Mutations in an antibody Fv against a bacterial RelE/ParE family toxin

The target is a bacterial type II toxin-antitoxin system RelE/ParE family toxin: MEIRRYTTASGRCPVDEYLDRLQKEERAEVIAVLESLSREGLKTPLVSMRHIDGKLWELRISRTRIFYVVVFGNAMVLLHAYKKQGQKAPHGKIRTALQRMADALT

The starting antibody Fv is: VH: EVQLVQSGAEVKKPGSSVKVSCKASGYTSSSAADSWVRQAPGQGLEWMGEIIPSIDSTYYAQKFQGRVTITADESTSTAYMELSSLRSEDTAVYYCAREDDSAILLTYWGQGTLVTVSS VL: NFMLTQPHSVSESPGKTVTISCTRSSGNIGDISVQWYQQRPGSAPTTVIYRAKHRPSGVPDRFSGSIDSSSNSASLTISGLKTEDEADYYCQSSDDDSSVVVFGGGTKLTVL

All structures and effects on binding described here are computed by a prediction model, not measured in a laboratory.

The first mutant is H:Ser102Ala in CDR-H3 (H: and L: mark the binder's heavy and light chains, each numbered sequentially). It would seem to leave predicted affinity about where it was, so the starting design remains the reference, the best design so far. Serine and alanine both only graze target Ala102, which suggests that the hydroxyl contributes little.

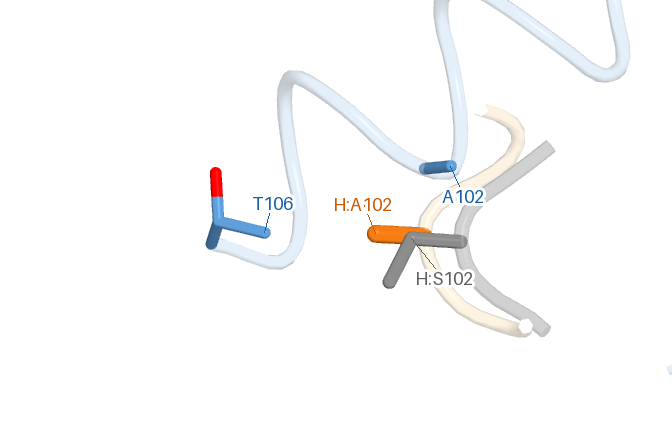
H:Ser102Ala is shown with the old side chain in gray, the new one in orange, and target Ala102 and Thr106 in blue. These views use one predicted model apiece and draw its polar contacts as dashes; the discussion ignores those that don't recur across predictions.

In terms of predicted binding, the L:Ser33Glu mutant is improved, and it becomes the reference. This CDR-L1 serine has no steady contact with the target, whereas glutamate just reaches Gln99 on a target helix. H:Leu105 also gains packing against that glutamine. The benefit may come from longer reach and closer packing nearby, since the new charge forms no salt bridge.

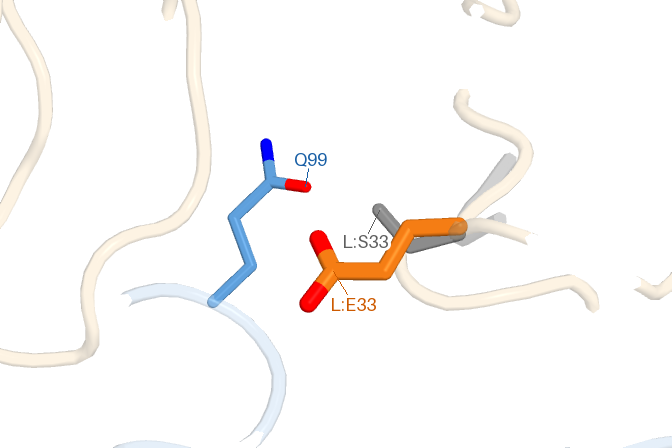
L:Ser33Glu is shown with target Gln99.

For H:Ser57Pro in CDR-H2, the computed verdict is a severely impaired binder, and the reference stands. The serine hydrogen-bonds to target His91. Proline has neither a hydroxyl nor a backbone NH, and it restricts the backbone, so it may both remove that bond and distort the loop. The mutant cannot be placed reliably on the target, so its contacts are unknown.

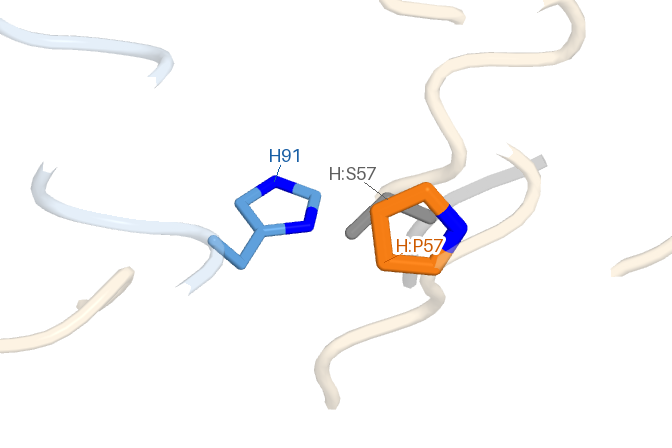
H:Ser57Pro is shown with target His91.

With H:Ser102Asn in place, the Fv is expected to bind about the same, and the mutation is not kept. Asparagine brushes target Thr106 as well as Ala102, while H:Leu105 loses its packing against target Gln99. A somewhat larger polar group apparently finds no firm partner here.

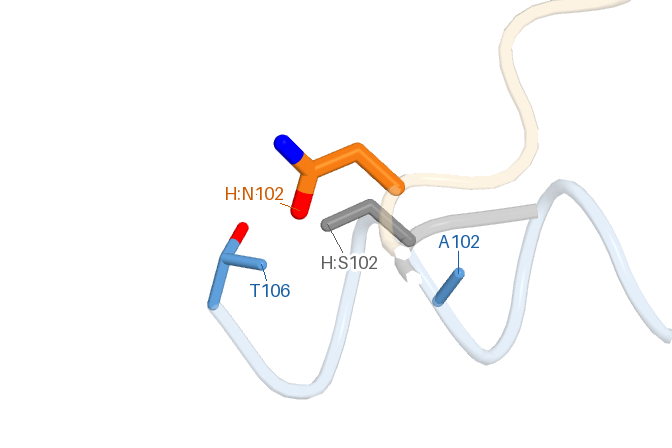
H:Ser102Asn is shown with target Ala102 and Thr106.

It would seem that H:Leu105Ser in CDR-H3 leaves modelled affinity roughly unchanged, so the reference stays. Leucine lies against target Arg95 and Gln99, while serine only skims Gln99. Elsewhere, H:Glu99 gains a salt bridge to target Arg95, and H:Ile104 settles against target Gln99 and Ala102, but the light chain loses contacts with target Arg95, Arg100 and Asp103. These gains and losses may cancel.

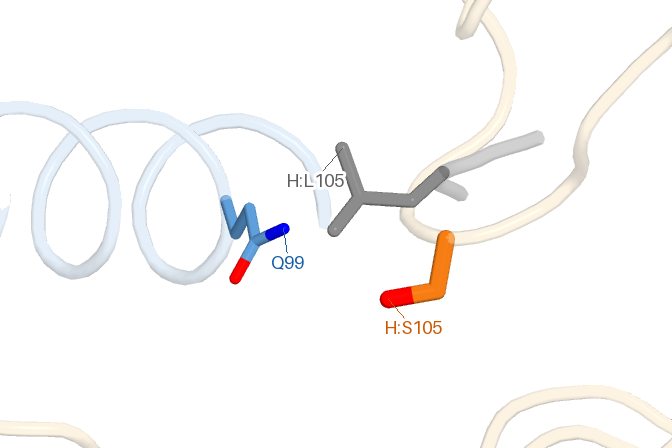
H:Leu105Ser is shown with target Gln99, the old binder laid onto the new pose.

Next, H:Ser102Ala is made on the reference carrying L:Ser33Glu, and its predicted binding is essentially unchanged. It is not carried forward. Either residue again makes only glancing contact with target Ala102. The similar behaviour of serine, alanine and asparagine suggests a position at the margin of the interface.

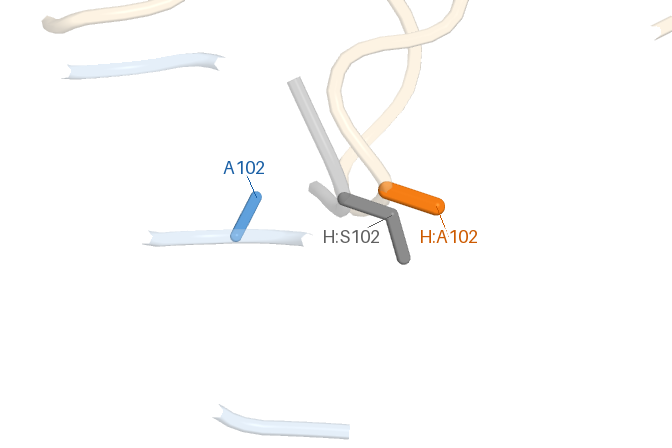
H:Ser102Ala is shown with target Ala102.

For H:Asp101Phe in CDR-H3, the computed verdict is a greatly improved binder, which becomes the reference. Aspartate has no stable target contact, whereas the phenyl ring rests against Leu98 and Gln99 on the target helix. H:Ile52 now also packs against target Leu98, and H:Glu99 gains a salt bridge to target Arg95 and a hydrogen bond to target Gln99. H:Leu105 and L:Ser99 give up contacts with that arginine. A likely explanation is that the ring covers a hydrophobic patch that a carboxylate suits poorly, while helping its neighbours engage the same helix.

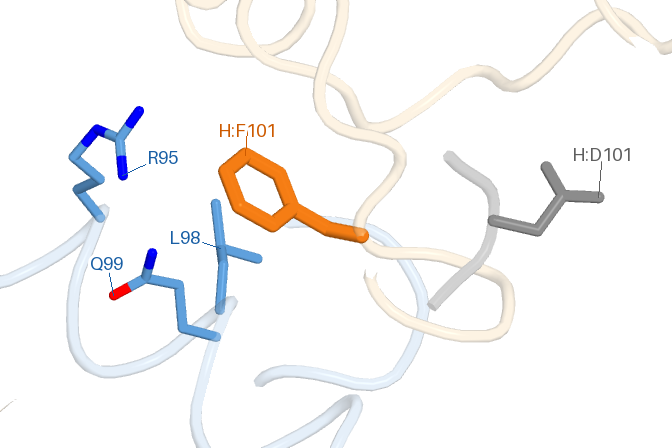
H:Asp101Phe is shown with target Arg95, Leu98 and Gln99, the old binder laid onto the new pose.

With H:Thr58Asn and L:Glu33Arg together, the Fv is predicted to bind about as well as the reference, and neither is kept. Both residues at H:58, in CDR-H2, lightly touch target His91. At L:33, glutamate sits near the like charge of target Asp103, while arginine packs against target Gln99 but approaches target Arg100. Reversing the charge may simply exchange one repulsion for another, although the paired mutation prevents a clean reading.

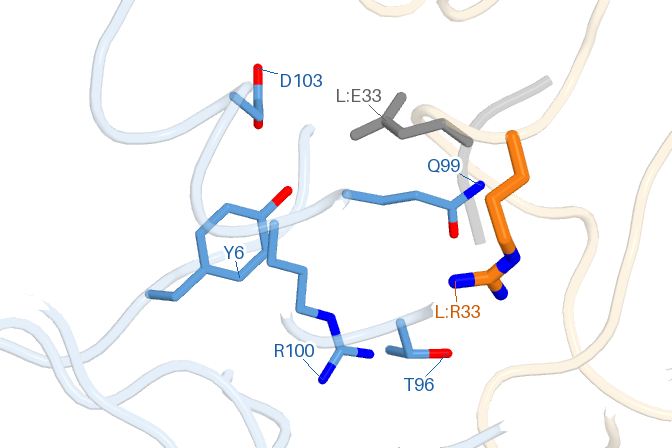
L:Glu33Arg is shown with target Tyr6, Thr96, Gln99, Arg100 and Asp103.

It would seem that H:Leu105Ser combined with L:Ile32Tyr leaves predicted affinity higher, and both enter the reference. Serine retains only light contact with target Gln99 and Ala102, where leucine packs. In CDR-L1, tyrosine lies against target Thr96, as isoleucine does. L:Glu33 gains packing against target Gln99, while L:Asp97 loses its salt bridge to target Lys93 and L:Ser99 its hydrogen bond to the backbone of target Gly92. These contacts do not clearly explain the gain. The earlier neutral result for H:Leu105Ser comes from a background without H:Phe101, so neither mutation can take sole credit.

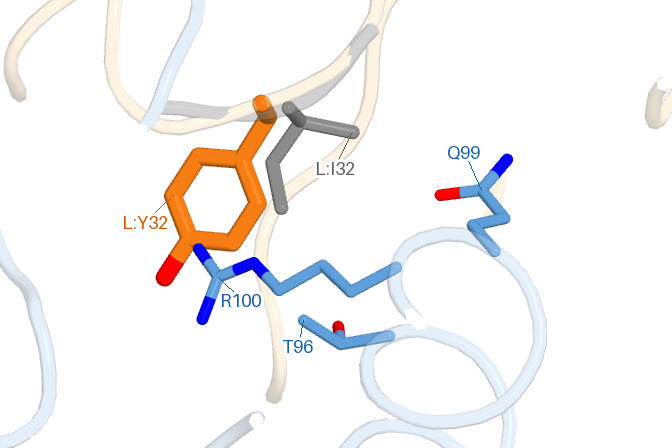
L:Ile32Tyr is shown with target Thr96, Gln99 and Arg100.

As for modelled binding, the H:Ile52Leu mutant is impaired, and the reference holds. This CDR-H2 isoleucine fits against target His91, Arg95 and Leu98. Leucine keeps the first and last but exchanges Arg95 for target Ile94. Despite some new polar contacts elsewhere, H:Ile55 loses its packing against Ile52 and Asp53 on a target strand, and L:Asn28 against target Arg12. Since leucine and isoleucine are equal in size, the position of the branch probably matters.

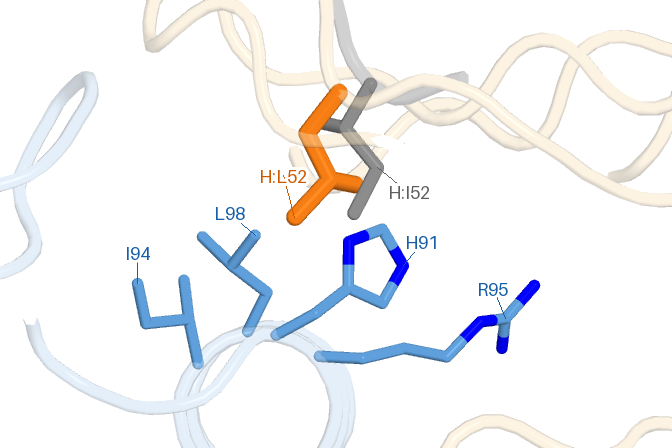
H:Ile52Leu is shown with target His91, Ile94, Arg95 and Leu98.

For H:Ala33Tyr with H:Ser35Arg, both in CDR-H1, the predicted verdict is an impaired binder, and the pair is dropped. The two small residues lie just within reach of target Arg95. Tyrosine instead grazes target Gln99, and the new arginine puts positive charge beside target Arg95, which loses its salt bridge with H:Glu99 and its packing with H:Ile52. Repulsion and crowding are both plausible causes, and this mutant cannot separate them.

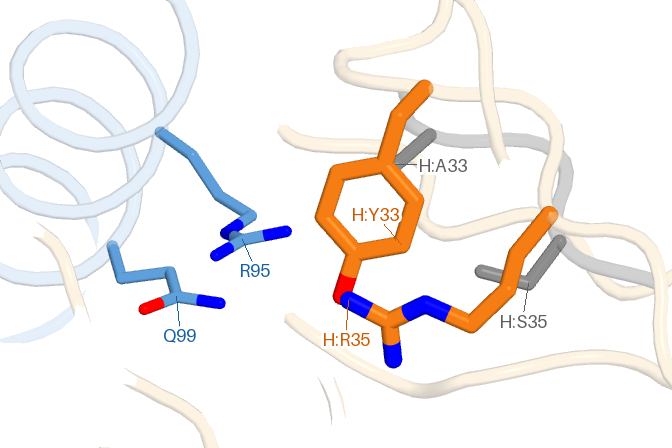
H:Ser35Arg and H:Ala33Tyr are shown with target Arg95 and Gln99.

With H:Ser54Phe and L:Ser94Phe in place, the Fv is expected to bind far worse, so both serines stay. In CDR-H2, a hydrogen bond to target Asp53 gives way to ring packing against target Asp53 and Leu98. In CDR-L3, a faint contact with target Arg95 becomes packing against target Gly92 and Arg95. Nearby light-chain aspartates gain contacts, but H:Ile55 loses its hold on the target strand and L:Tyr32 on target Thr96. The rings may displace their neighbours, and a phenyl group cannot replace a hydroxyl as partner to a carboxylate. Either mutation could dominate the loss.

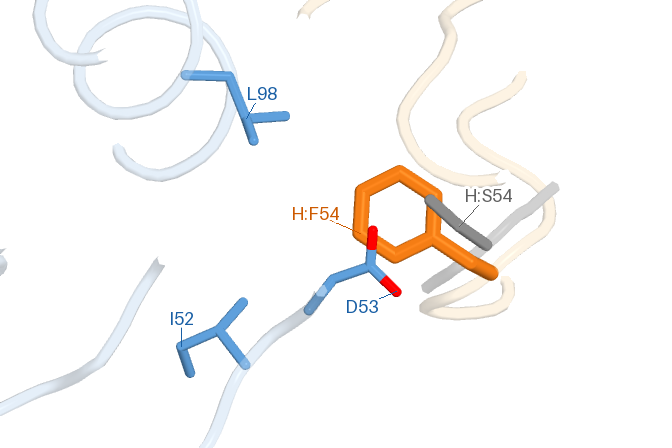
H:Ser54Phe is shown with target Ile52, Asp53 and Leu98.

It would seem that H:Ala103Trp with L:Arg51His leaves computed affinity lower, and the reference is retained. The CDR-H3 alanine brushes target Ala102 and Thr106, whereas tryptophan leans on target Leu105. In CDR-L2, arginine packs against target Asp103, forms a salt bridge with it and hydrogen-bonds to target Thr106. Histidine, shorter and mostly neutral, keeps only the packing. Losing those polar bonds is a reasonable explanation, though the bulk of tryptophan may contribute.

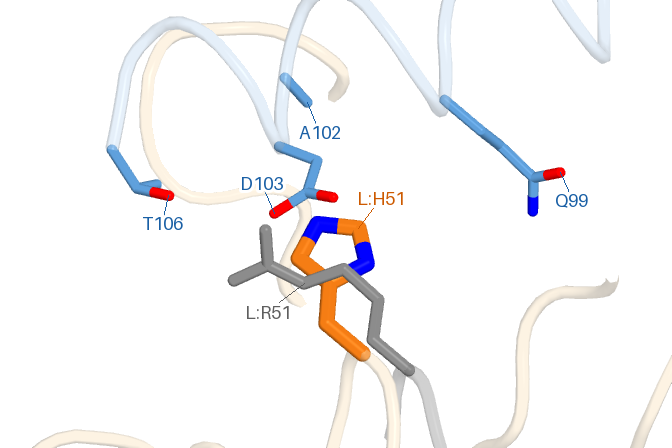
L:Arg51His is shown with target Gln99, Ala102, Asp103 and Thr106.

In predicted binding, the mutant combining L:Arg51Leu and L:Val100Glu is impaired, and it is set aside. Leucine likewise preserves packing against target Asp103 without either polar bond. In CDR-L3, valine sits against target His91 and Arg95, but glutamate makes no lasting target contact. Placing an acid near an arginine therefore does not guarantee a salt bridge. Both positions lose interactions, and their shares of the effect are unresolved.

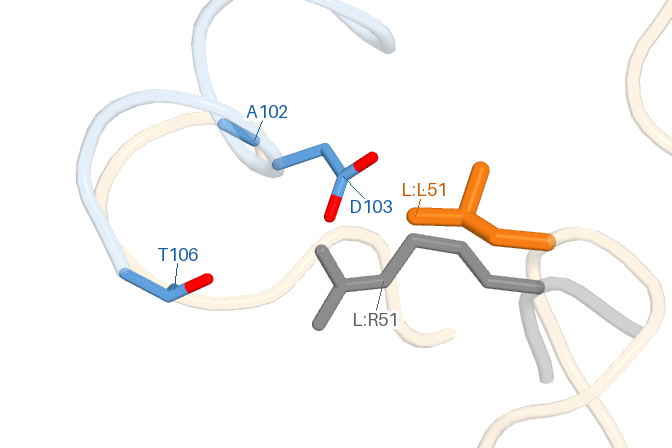
L:Arg51Leu is shown with target Ala102, Asp103 and Thr106.

For L:Val100Thr alone, the modelled verdict is an impaired binder, so valine stays. Threonine has nearly the same shape, with a hydroxyl replacing one methyl, yet it does not maintain the packing against target His91 and Arg95. H:Ile55 and L:Tyr32 also lose packing, although polar contacts to target Gly92 and Lys93 return. Together with the glutamate mutant, this suggests that the site prefers a nonpolar surface.

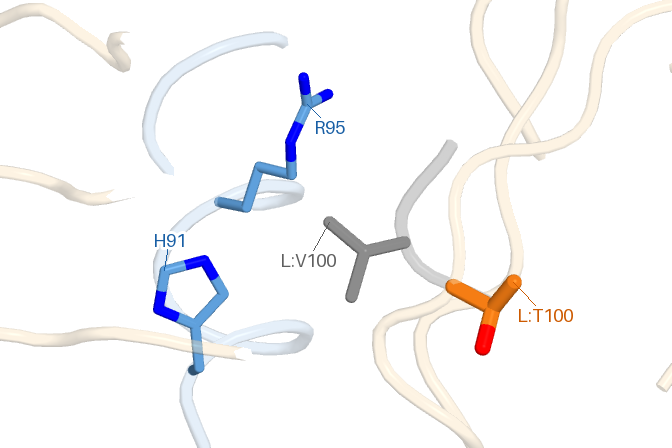
L:Val100Thr is shown with target His91 and Arg95.

The best design of the series carries H:Asp101Phe, H:Leu105Ser, L:Ile32Tyr and L:Ser33Glu. It is predicted to bind far better than the start, with a confidently modelled interface, and its sequence is: VH: EVQLVQSGAEVKKPGSSVKVSCKASGYTSSSAADSWVRQAPGQGLEWMGEIIPSIDSTYYAQKFQGRVTITADESTSTAYMELSSLRSEDTAVYYCAREDFSAISLTYWGQGTLVTVSS VL: NFMLTQPHSVSESPGKTVTISCTRSSGNIGDYEVQWYQQRPGSAPTTVIYRAKHRPSGVPDRFSGSIDSSSNSASLTISGLKTEDEADYYCQSSDDDSSVVVFGGGTKLTVL

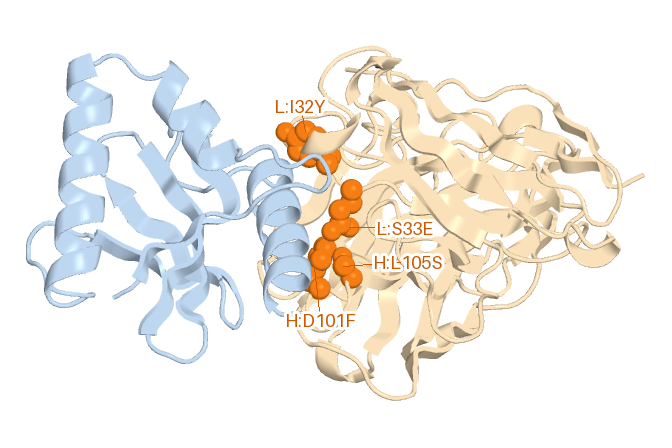
The whole final complex is shown with the target in pale blue, the binder in pale orange, and side chains that differ from the start as orange spheres.

Against this target, the predictions favor close nonpolar packing along the helix face bearing His91, Arg95, Leu98 and Gln99. That means an aromatic ring at H:101, the largest single gain, along with isoleucine at H:52 and valine at L:100. Polar partners surround this core. H:Glu50 and H:Glu99 pair with target Arg95, H:Ser57 bonds to target His91, and H:Ser31 and H:Ser54 bond to target Asp53. On the light chain, L:Arg51, L:Asp31 and L:Asp96 pair with target Asp103, Arg12 and Lys93, respectively. Several of these roles rest on modelled contacts alone.

The predictions also favor a side chain at L:33 long enough to reach target Gln99, and L:Tyr32 together with H:Ser105, while H:102 is indifferent to the changes tried. They disfavor proline at H:57, leucine at H:52 and polar residues at L:100. With less certainty, because the evidence comes from paired mutations, they also disfavor bulk or positive charge beside target Arg95, a large ring at H:54, and loss of the arginine facing target Asp103.